A phenylalanine on an exposed strand, with lysines and arginines to either side, marks this site on the probable transcription termination protein NusA from the Asgard group.

Target sequence: MWIKLSASGIKLSVEQMKTMRIFEGVTKVSPLDCIIDKKLDRIIFLVKRGTVGMAIGRNGTNIKKLKSIFGKDVDIVENDEEPERLIKNALGPAKVLKVDVVDRKRKGKIAFVKVSRDERGLAIGKDGRNIERARVIAKRHFDIENVIIA

Starting minibinder, 93 residues: SEEERQRRRDEEILRHLAEAEDRMREELRLWGPDGDDGFDANEFRAILIEQEYAARALNDPELYGRLQRVQRAAQRAFDRRDRDELARIFGLD

Structure prediction before any mutation:
């Protein structure tokens, strides 16, 4: 299988590149990354700051079309160059109060996320859907080994 | 069954607290007077945060207050480079 690097140095498979081209054709937004999550049967797209609305489309028309084309769920996450903000964006609608990223010498980076107690369930999501999205993105883009929600 | 689920959550949290305390002792043993590169201040900080998060999850104000006092004492001892006080706080000796 051929692997190519994106402009940011993220490795992309042929399947990911084909998936990203379809996304761009539907949304007119060029995604920065694509994560194919077979466990939760979804595709996660990372898009440039300020382009999430265009990617979703008016009344969700683009995201609905993408779900129909791919036959699986589709998540769109806004990119940020700061790992704390990217993790906050990846936790979706949950209100994140604070993110601390700690770079441990031997065990690597870990992120601690503080949410209000009544929003912990939303931040984790059904079957861990939201926390696992944050974990995959954080690992792939910042080499963060784990994301822990309080 | 709700009481059973709460008890299991509490037991898991208490286990995580005990594991975090063991990890703190292991990390502090790497902090020698000879300037070994083994000690990791960021691991120390991460363990304190994990303990705080676990204490919040128990929703036990007395335990949370006690852990906060331990954390503040540990942070003050660390800022002063007082390894003996840290050893006392976490039971190394």
């Amino acid at each position: 299988m051929w692997i190519k690097l994106s402009a940011s140095g993220i490795k992309l498979s042929v399947e990911q590149m084909k998936t990203m081209r379809i996304f761009e054709g539907v949304t007119k937004v060029s995604p920065l990354d694509c994560i194919i999550d077979k466990k939760l049967d979804r595709i996660i797209f990372l898009v440039k700051r300020g382009t999430v609305g265009m990617a979703i489309g008016r009344n969700g028309t683009n995201i609905k079309k993408l779900k129909s084309i791919f036959g699986k769920d589709v998540d769109i996450v806004e990119n940020d160059e700061e790992p704390e903000r990217l993790i906050k964006n990846a936790l979706g609608p949950a209100k994140v109060l604070k993110v601390d990223v700690v770079d441990r010498k031997r065990k690597g980076k870990i992120a601690f996320v503080k949410v209000s107690r009544d929003e912990r369930g939303l931040a984790i999501g059904k079957d861990g859907r939201n926390i696992e999205r944050a974990r995959v993105i954080a690992k792939r883009h910042f080499d963060i080994e784990n994301v822990i929600i309080a | 069954s709700e009481e059973e689920r709460q008890r299991r959550r509490d037991e898991e949290i208490l286990r995580h607290l005990a594991e975090a305390e063991d990890r703190m002792r292991e990390e502090l043993r790497l902090w020698g007077p000879d300037g070994d590169d083994g000690f990791d201040a960021n691991e120390f900080r991460a363990i304190l945060i994990e303990q705080e998060y676990a204490a919040r999850a128990l929703n036990d104000p007395e335990l949370y207050g006690r852990l906060q006092r331990v954390q503040r004492a540990a942070q003050r001892a660390f800022d002063r480079r007082d390894r003996d006080e840290l050893a006392r706080i976490f039971g190394l000796d």

All structures here are predicted, and every outcome reflects a computed assessment of the interface rather than a measurement. Each mutant is made from, and compared with, the baseline: the best design so far.

## Mutant 1

Q: Binder Arg23 lies near the target's Arg104 and Lys107, while binder Tyr64 has no steady contact. What follows from Arg23 to Glu in helix 1 and Tyr64 to Arg in helix 3?

A: The mutant ranks far better and becomes the baseline. The pose shifts, Glu23 forms a salt bridge with target Arg104, and Arg64 sits near target Arg117. Replacing repulsion with attraction at position 23 is a plausible reason, though neither mutation is tested alone.

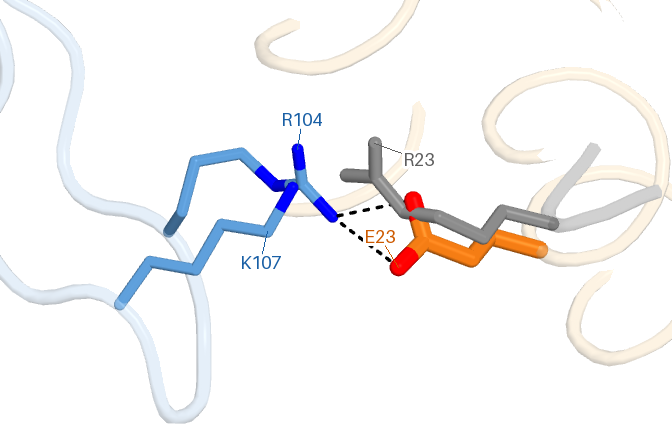
Arg23 to Glu by target Arg104 and Lys107, with the old binder overlaid on the new pose (old side chain gray, new orange, target blue). In every panel, a dashed line is a polar contact in that particular model; only those that persist from model to model count as bonds in the text.

## Mutant 2

Q: Binder loop residue Leu58 only grazes target Arg117. How does Leu58 to Trp fare?

A: It ranks worse. Trp58 also just grazes Arg117, and binder Glu23 gains a salt bridge to target Lys107, so the contacts do not explain the decline.

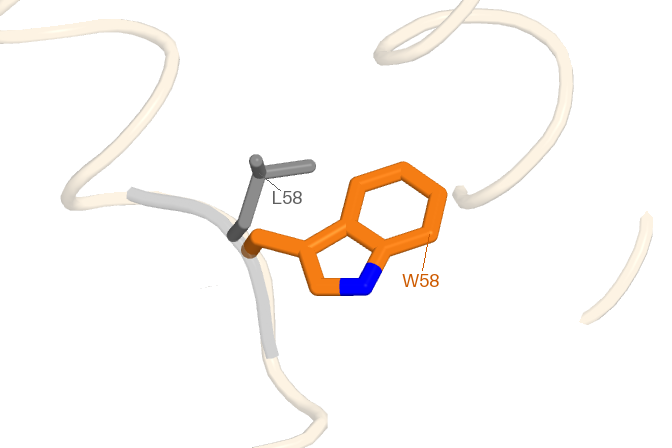
Leu58 to Trp, with no target residue near enough to draw.

## Mutant 3

Q: In binder helix 1, neither Arg9 nor Ala20 steadily contacts the target. What comes of Arg9 to Glu with Ala20 to Leu?

A: The pair is expected to help and is carried forward. Leu20 brushes target Arg104, while Glu9 has no steady partner here. A more negative binder may suit this basic surface, but the contacts reveal little.

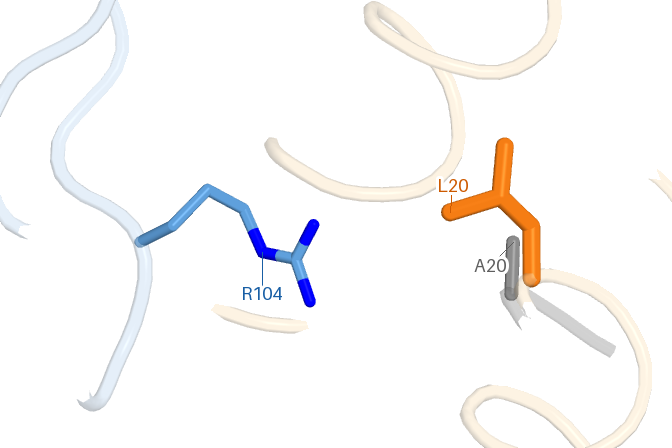
Ala20 to Leu beside target Arg104.

## Mutant 4

Q: Binder Glu23 pairs with target Arg104. Tyr53, in binder helix 2, lies against target Asp100, Phe112, Val113, Lys114 and Ala150, hydrogen bonding to Asp100 and the Phe112 backbone. What about Glu23 to Asp with Tyr53 to Trp?

A: The calculation disfavors them. Asp23 keeps the salt bridge and Trp53 additionally reaches target Lys98, but binder Arg56 loses its packing against target Lys114 and its bond to Val115. The larger ring may displace its neighbor, although the shorter acid could also contribute.

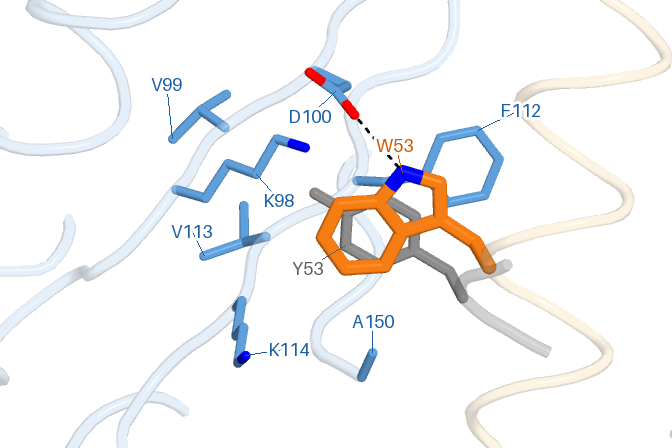
Tyr53 to Trp among target Lys98, Asp100, Phe112 and Lys114.

## Mutant 5

Q: In binder helix 2, Ile47 rests on target Arg104 and Ala57 skims target Arg117. Where does Ile47 to Met with Ala57 to Trp rank?

A: Far worse. Met47 still meets Arg104 and Trp57 reaches target Arg117, Arg120 and Ala150, while binder Glu50 loses its bridge to target Lys107. The added bulk may disturb how the helix sits despite the new contacts.

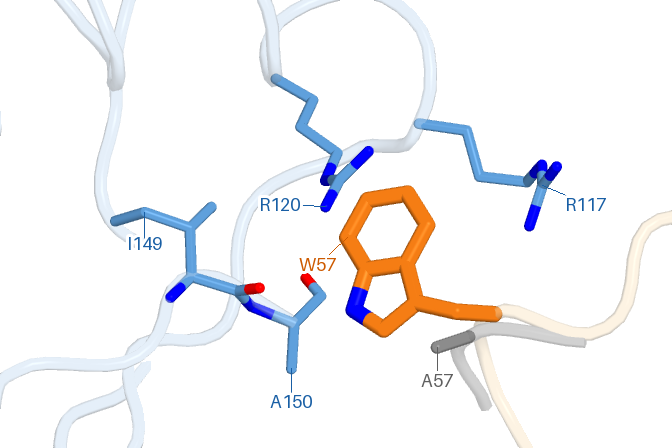
Ala57 to Trp near target Arg117, Arg120 and Ala150.

## Mutant 6

Q: Glu50, in binder helix 2, forms salt bridges with target Arg104 and Lys107 and leans on Phe112. What does Glu50 to Met do?

A: It is expected to hurt. Met50 keeps the Phe112 contact but cannot form salt bridges. The pose shifts, and binder Glu23 and Glu43 also lose their bridges to Arg104, suggesting that Glu50 steadies a wider charge network.

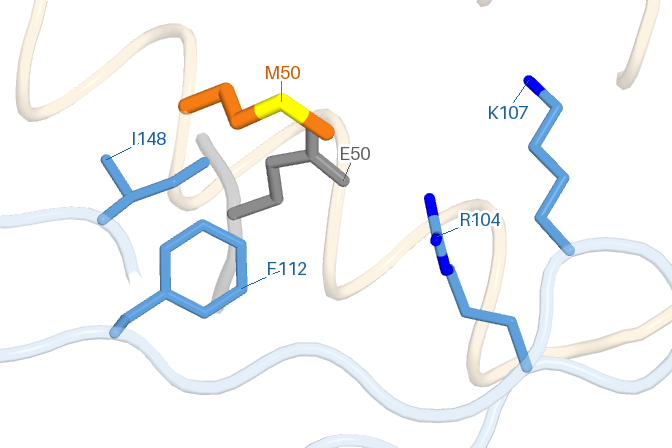
Glu50 to Met with target Arg104, Lys107 and Phe112.

## Mutant 7

Q: Binder Tyr53 covers the patch around target Asp100 and Phe112, and binder Leu58 grazes target Arg117. How do Tyr53 to Glu and Leu58 to Ile compare with the baseline?

A: They rank far worse, and no reliable pose emerges. A likely cause is that Glu53 gives up the ring's packing while bringing negative charge toward Asp100.

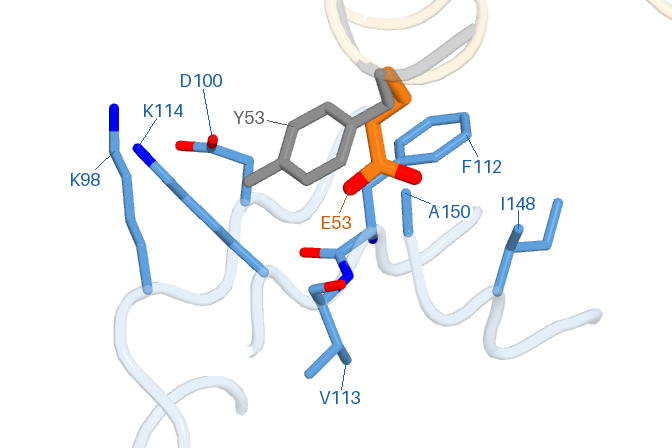
Tyr53 to Glu, overlaid on the baseline pose, with target Asp100, Phe112 and Lys114.

## Mutant 8

Q: Binder Arg64 sits near the like charge of target Arg117. What if Arg64 to Lys accompanies Tyr53 to Glu at the target's Phe112 patch?

A: This mutant is strongly disfavored, and the binder cannot be placed with confidence. Sharing Glu53 with mutant 7 points toward that mutation, without isolating it.

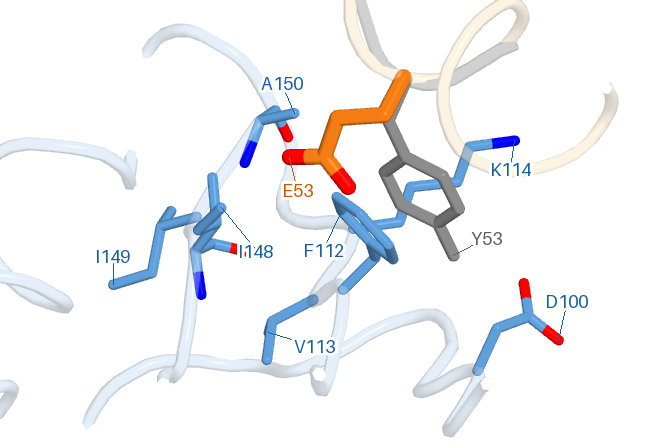
Tyr53 to Glu, overlaid on the baseline pose, with target Asp100, Phe112 and Ala150.

## Mutant 9

Q: Binder Glu50 touches target Phe112 as well as pairing with Arg104 and Lys107. What is the effect of Glu50 to Leu?

A: It ranks far worse, leaving no trustworthy pose. Losing the charge probably matters, as with methionine, and leucine's branched shape may fit less well still.

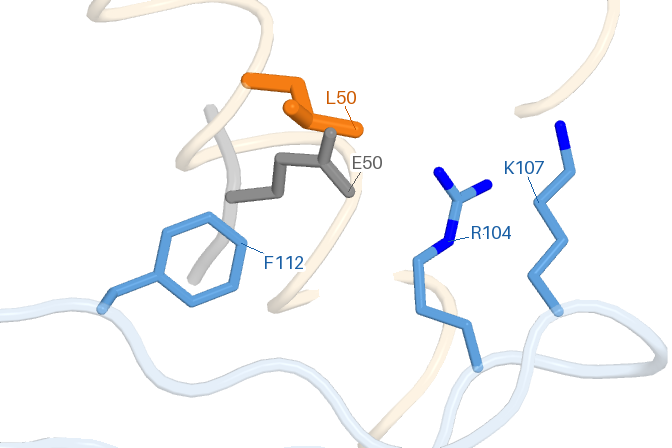
Glu50 to Leu with target Arg104, Lys107 and Phe112.

## Mutant 10

Q: Ala46, in binder helix 2, nestles against target Val102 and Arg104, and binder Leu58 brushes target Arg117. What happens with Ala46 to Tyr and Leu58 to Trp?

A: The combination ranks worse. In a different pose, Tyr46 meets target Ile110 and Ile148, and Trp58 has no steady contact. Tyrosine may not fit alanine's space, though Trp58 is already disfavored alone.

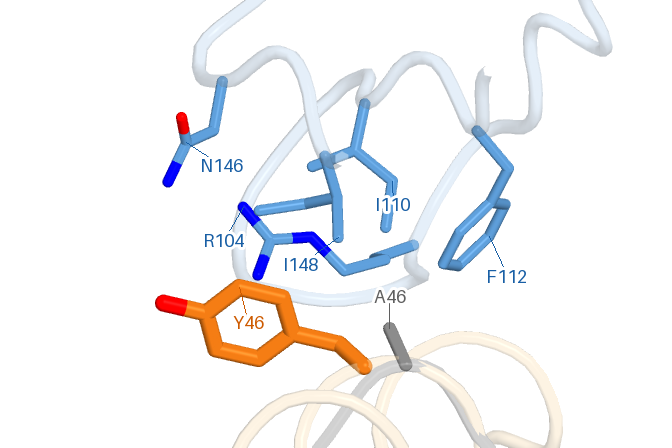
Ala46 to Tyr near target Arg104, Ile110 and Ile148, with the old binder overlaid on the new pose.

## Mutant 11

Q: Glu43, in binder helix 2, lies along target Arg104 and Lys105, forming a salt bridge with the first and bonding to the second's backbone. Binder Leu58 skims target Arg117. How does Glu43 to Asp with Leu58 to Phe fare?

A: The pair is expected to hurt. Asp43 keeps both polar links but no longer packs against Arg104, and Phe58 remains marginal. Either the shorter acid or another aromatic at position 58 could be responsible.

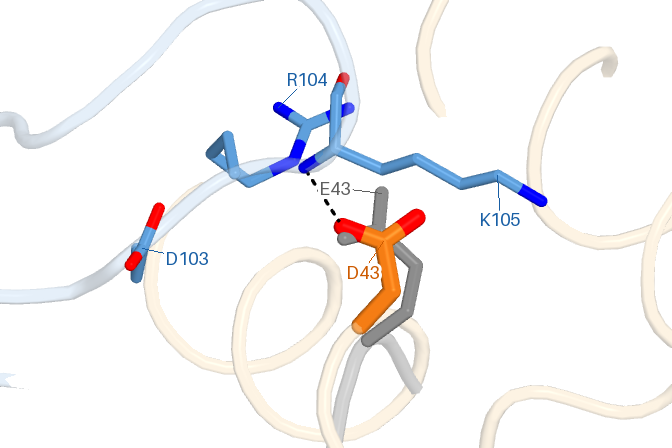
Glu43 to Asp beside target Asp103, Arg104 and Lys105.

## Mutant 12

Q: Binder Glu9 lacks a steady partner, while binder Ile47 rests on target Arg104. What results from Glu9 to Gln with Ile47 to Trp?

A: The calculation strongly disfavors this mutant and finds no dependable pose. Tryptophan may crowd the salt bridges around Arg104, but the lost negative charge could matter too.

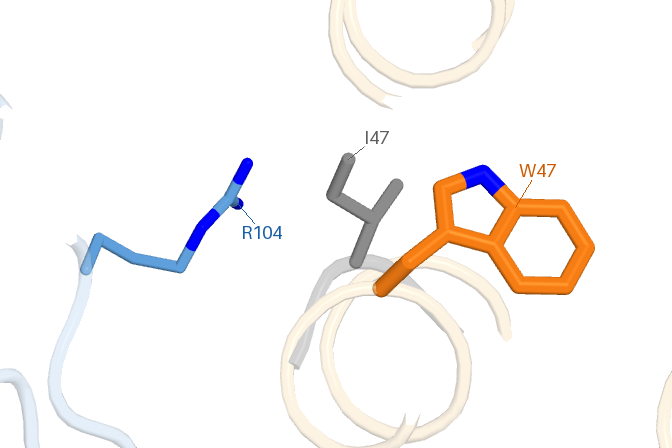
Ile47 to Trp beside target Arg104.

## Mutant 13

Q: Arg56, in binder helix 2, presses against target Lys114 and makes backbone-mediated hydrogen bonds with target Val115, Arg117 and Ala150. Where does Arg56 to Trp rank?

A: Far better, making it the new baseline. Trp56 lies against target Leu97, Lys114 and Ala150 and keeps its backbone bond to Arg117, while binder Glu52 gains a salt bridge with Lys114. Relieving repulsion and adding nonpolar packing probably outweigh the lost bonds, including binder Glu50's bridge to target Lys107.

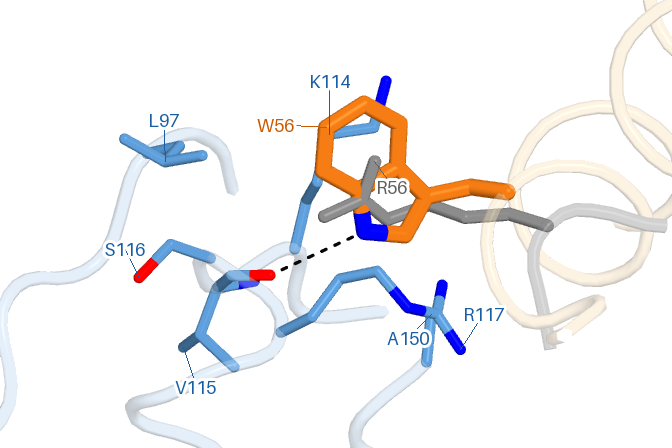
Arg56 to Trp among target Leu97, Lys114, Arg117 and Ala150.

## Mutant 14

Q: Binder Glu43 and Glu50 both form salt bridges with target Arg104. What do Glu43 to Gln and Glu50 to Asp do together?

A: They rank worse. Gln43 bonds to the target backbone at Asp103 and Lys105 but loses its salt bridge, whereas Asp50 keeps its own. Binder Glu27's bridge to Lys105 also goes, so weaker charge pairing is a likely reason.

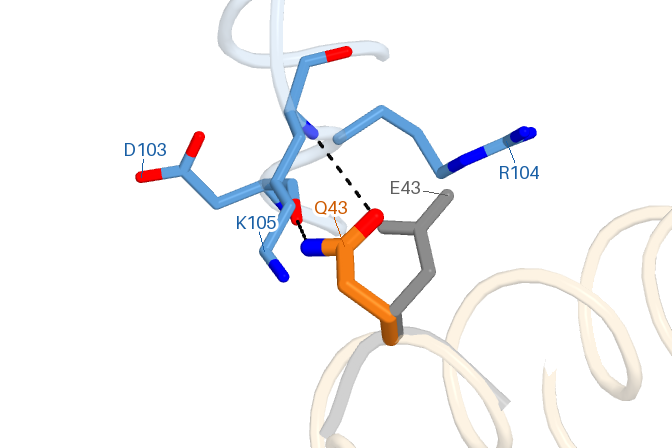
Glu43 to Gln beside target Asp103, Arg104 and Lys105.

## Mutant 15

Q: Binder Leu20 brushes target Arg104, and binder Tyr53 bonds to target Asp100 while covering the Phe112 patch. What follows from Leu20 to Gln with Tyr53 to Val?

A: The mutations are expected to hurt greatly. Gln20 has no steady contact, Val53 only grazes target Arg120, and salt bridges to target Lys98 and Lys105 disappear. Valine probably cannot replace tyrosine's reach and hydrogen bonding.

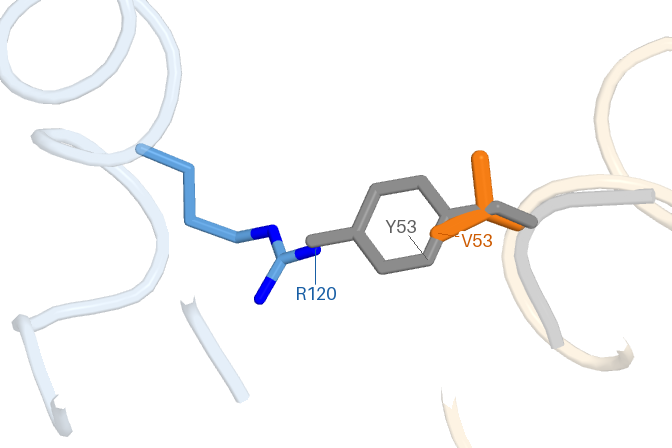
Tyr53 to Val near target Arg120, with the old binder overlaid on the new pose.

## What this target wants

Mutant 13 is the best overall, ranking far better than the start with a confidently predicted interface. It carries Arg9 to Glu, Ala20 to Leu, Arg23 to Glu, Arg56 to Trp and Tyr64 to Arg.

Final sequence: SEEERQRREDEEILRHLAELEDEMREELRLWGPDGDDGFDANEFRAILIEQEYAAWALNDPELRGRLQRVQRAAQRAFDRRDRDELARIFGLD

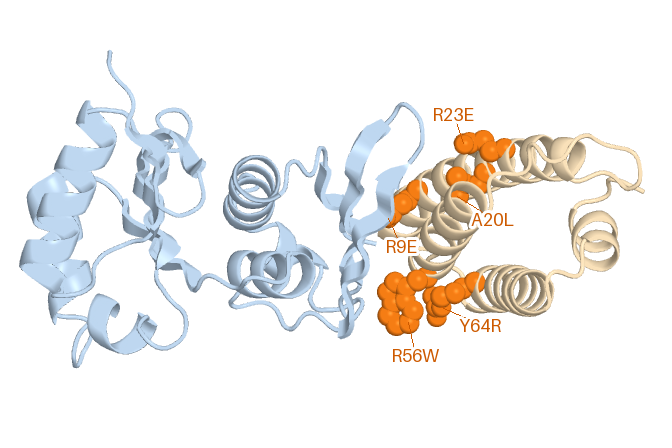
The final complex, with the target pale blue, the binder pale orange and side chains that differ from the start as orange spheres.

The predictions favor an acidic binder that lays two aromatic residues of helix 2 on the target's strands. Binder Tyr53 covers the target's Phe112 patch and hydrogen bonds to Asp100, while binder Trp56 covers target Leu97, Lys114 and Ala150. Glutamates at binder positions 23, 43 and 50 surround target Arg104. Further salt bridges link binder Glu27 and Asp40 to target Lys105, Glu52 to target Lys98 and Lys114, and, in the final model, Glu9 to target Arg120.

The calculation disfavors a nonpolar residue at binder position 50, arginine at 56 and tryptophan at 58. With less certainty, because the mutations come in pairs, it also argues against arginine at 23, replacing Tyr53, shortening or neutralizing the glutamates around target Arg104, and adding bulk at binder positions 46, 47 or 57.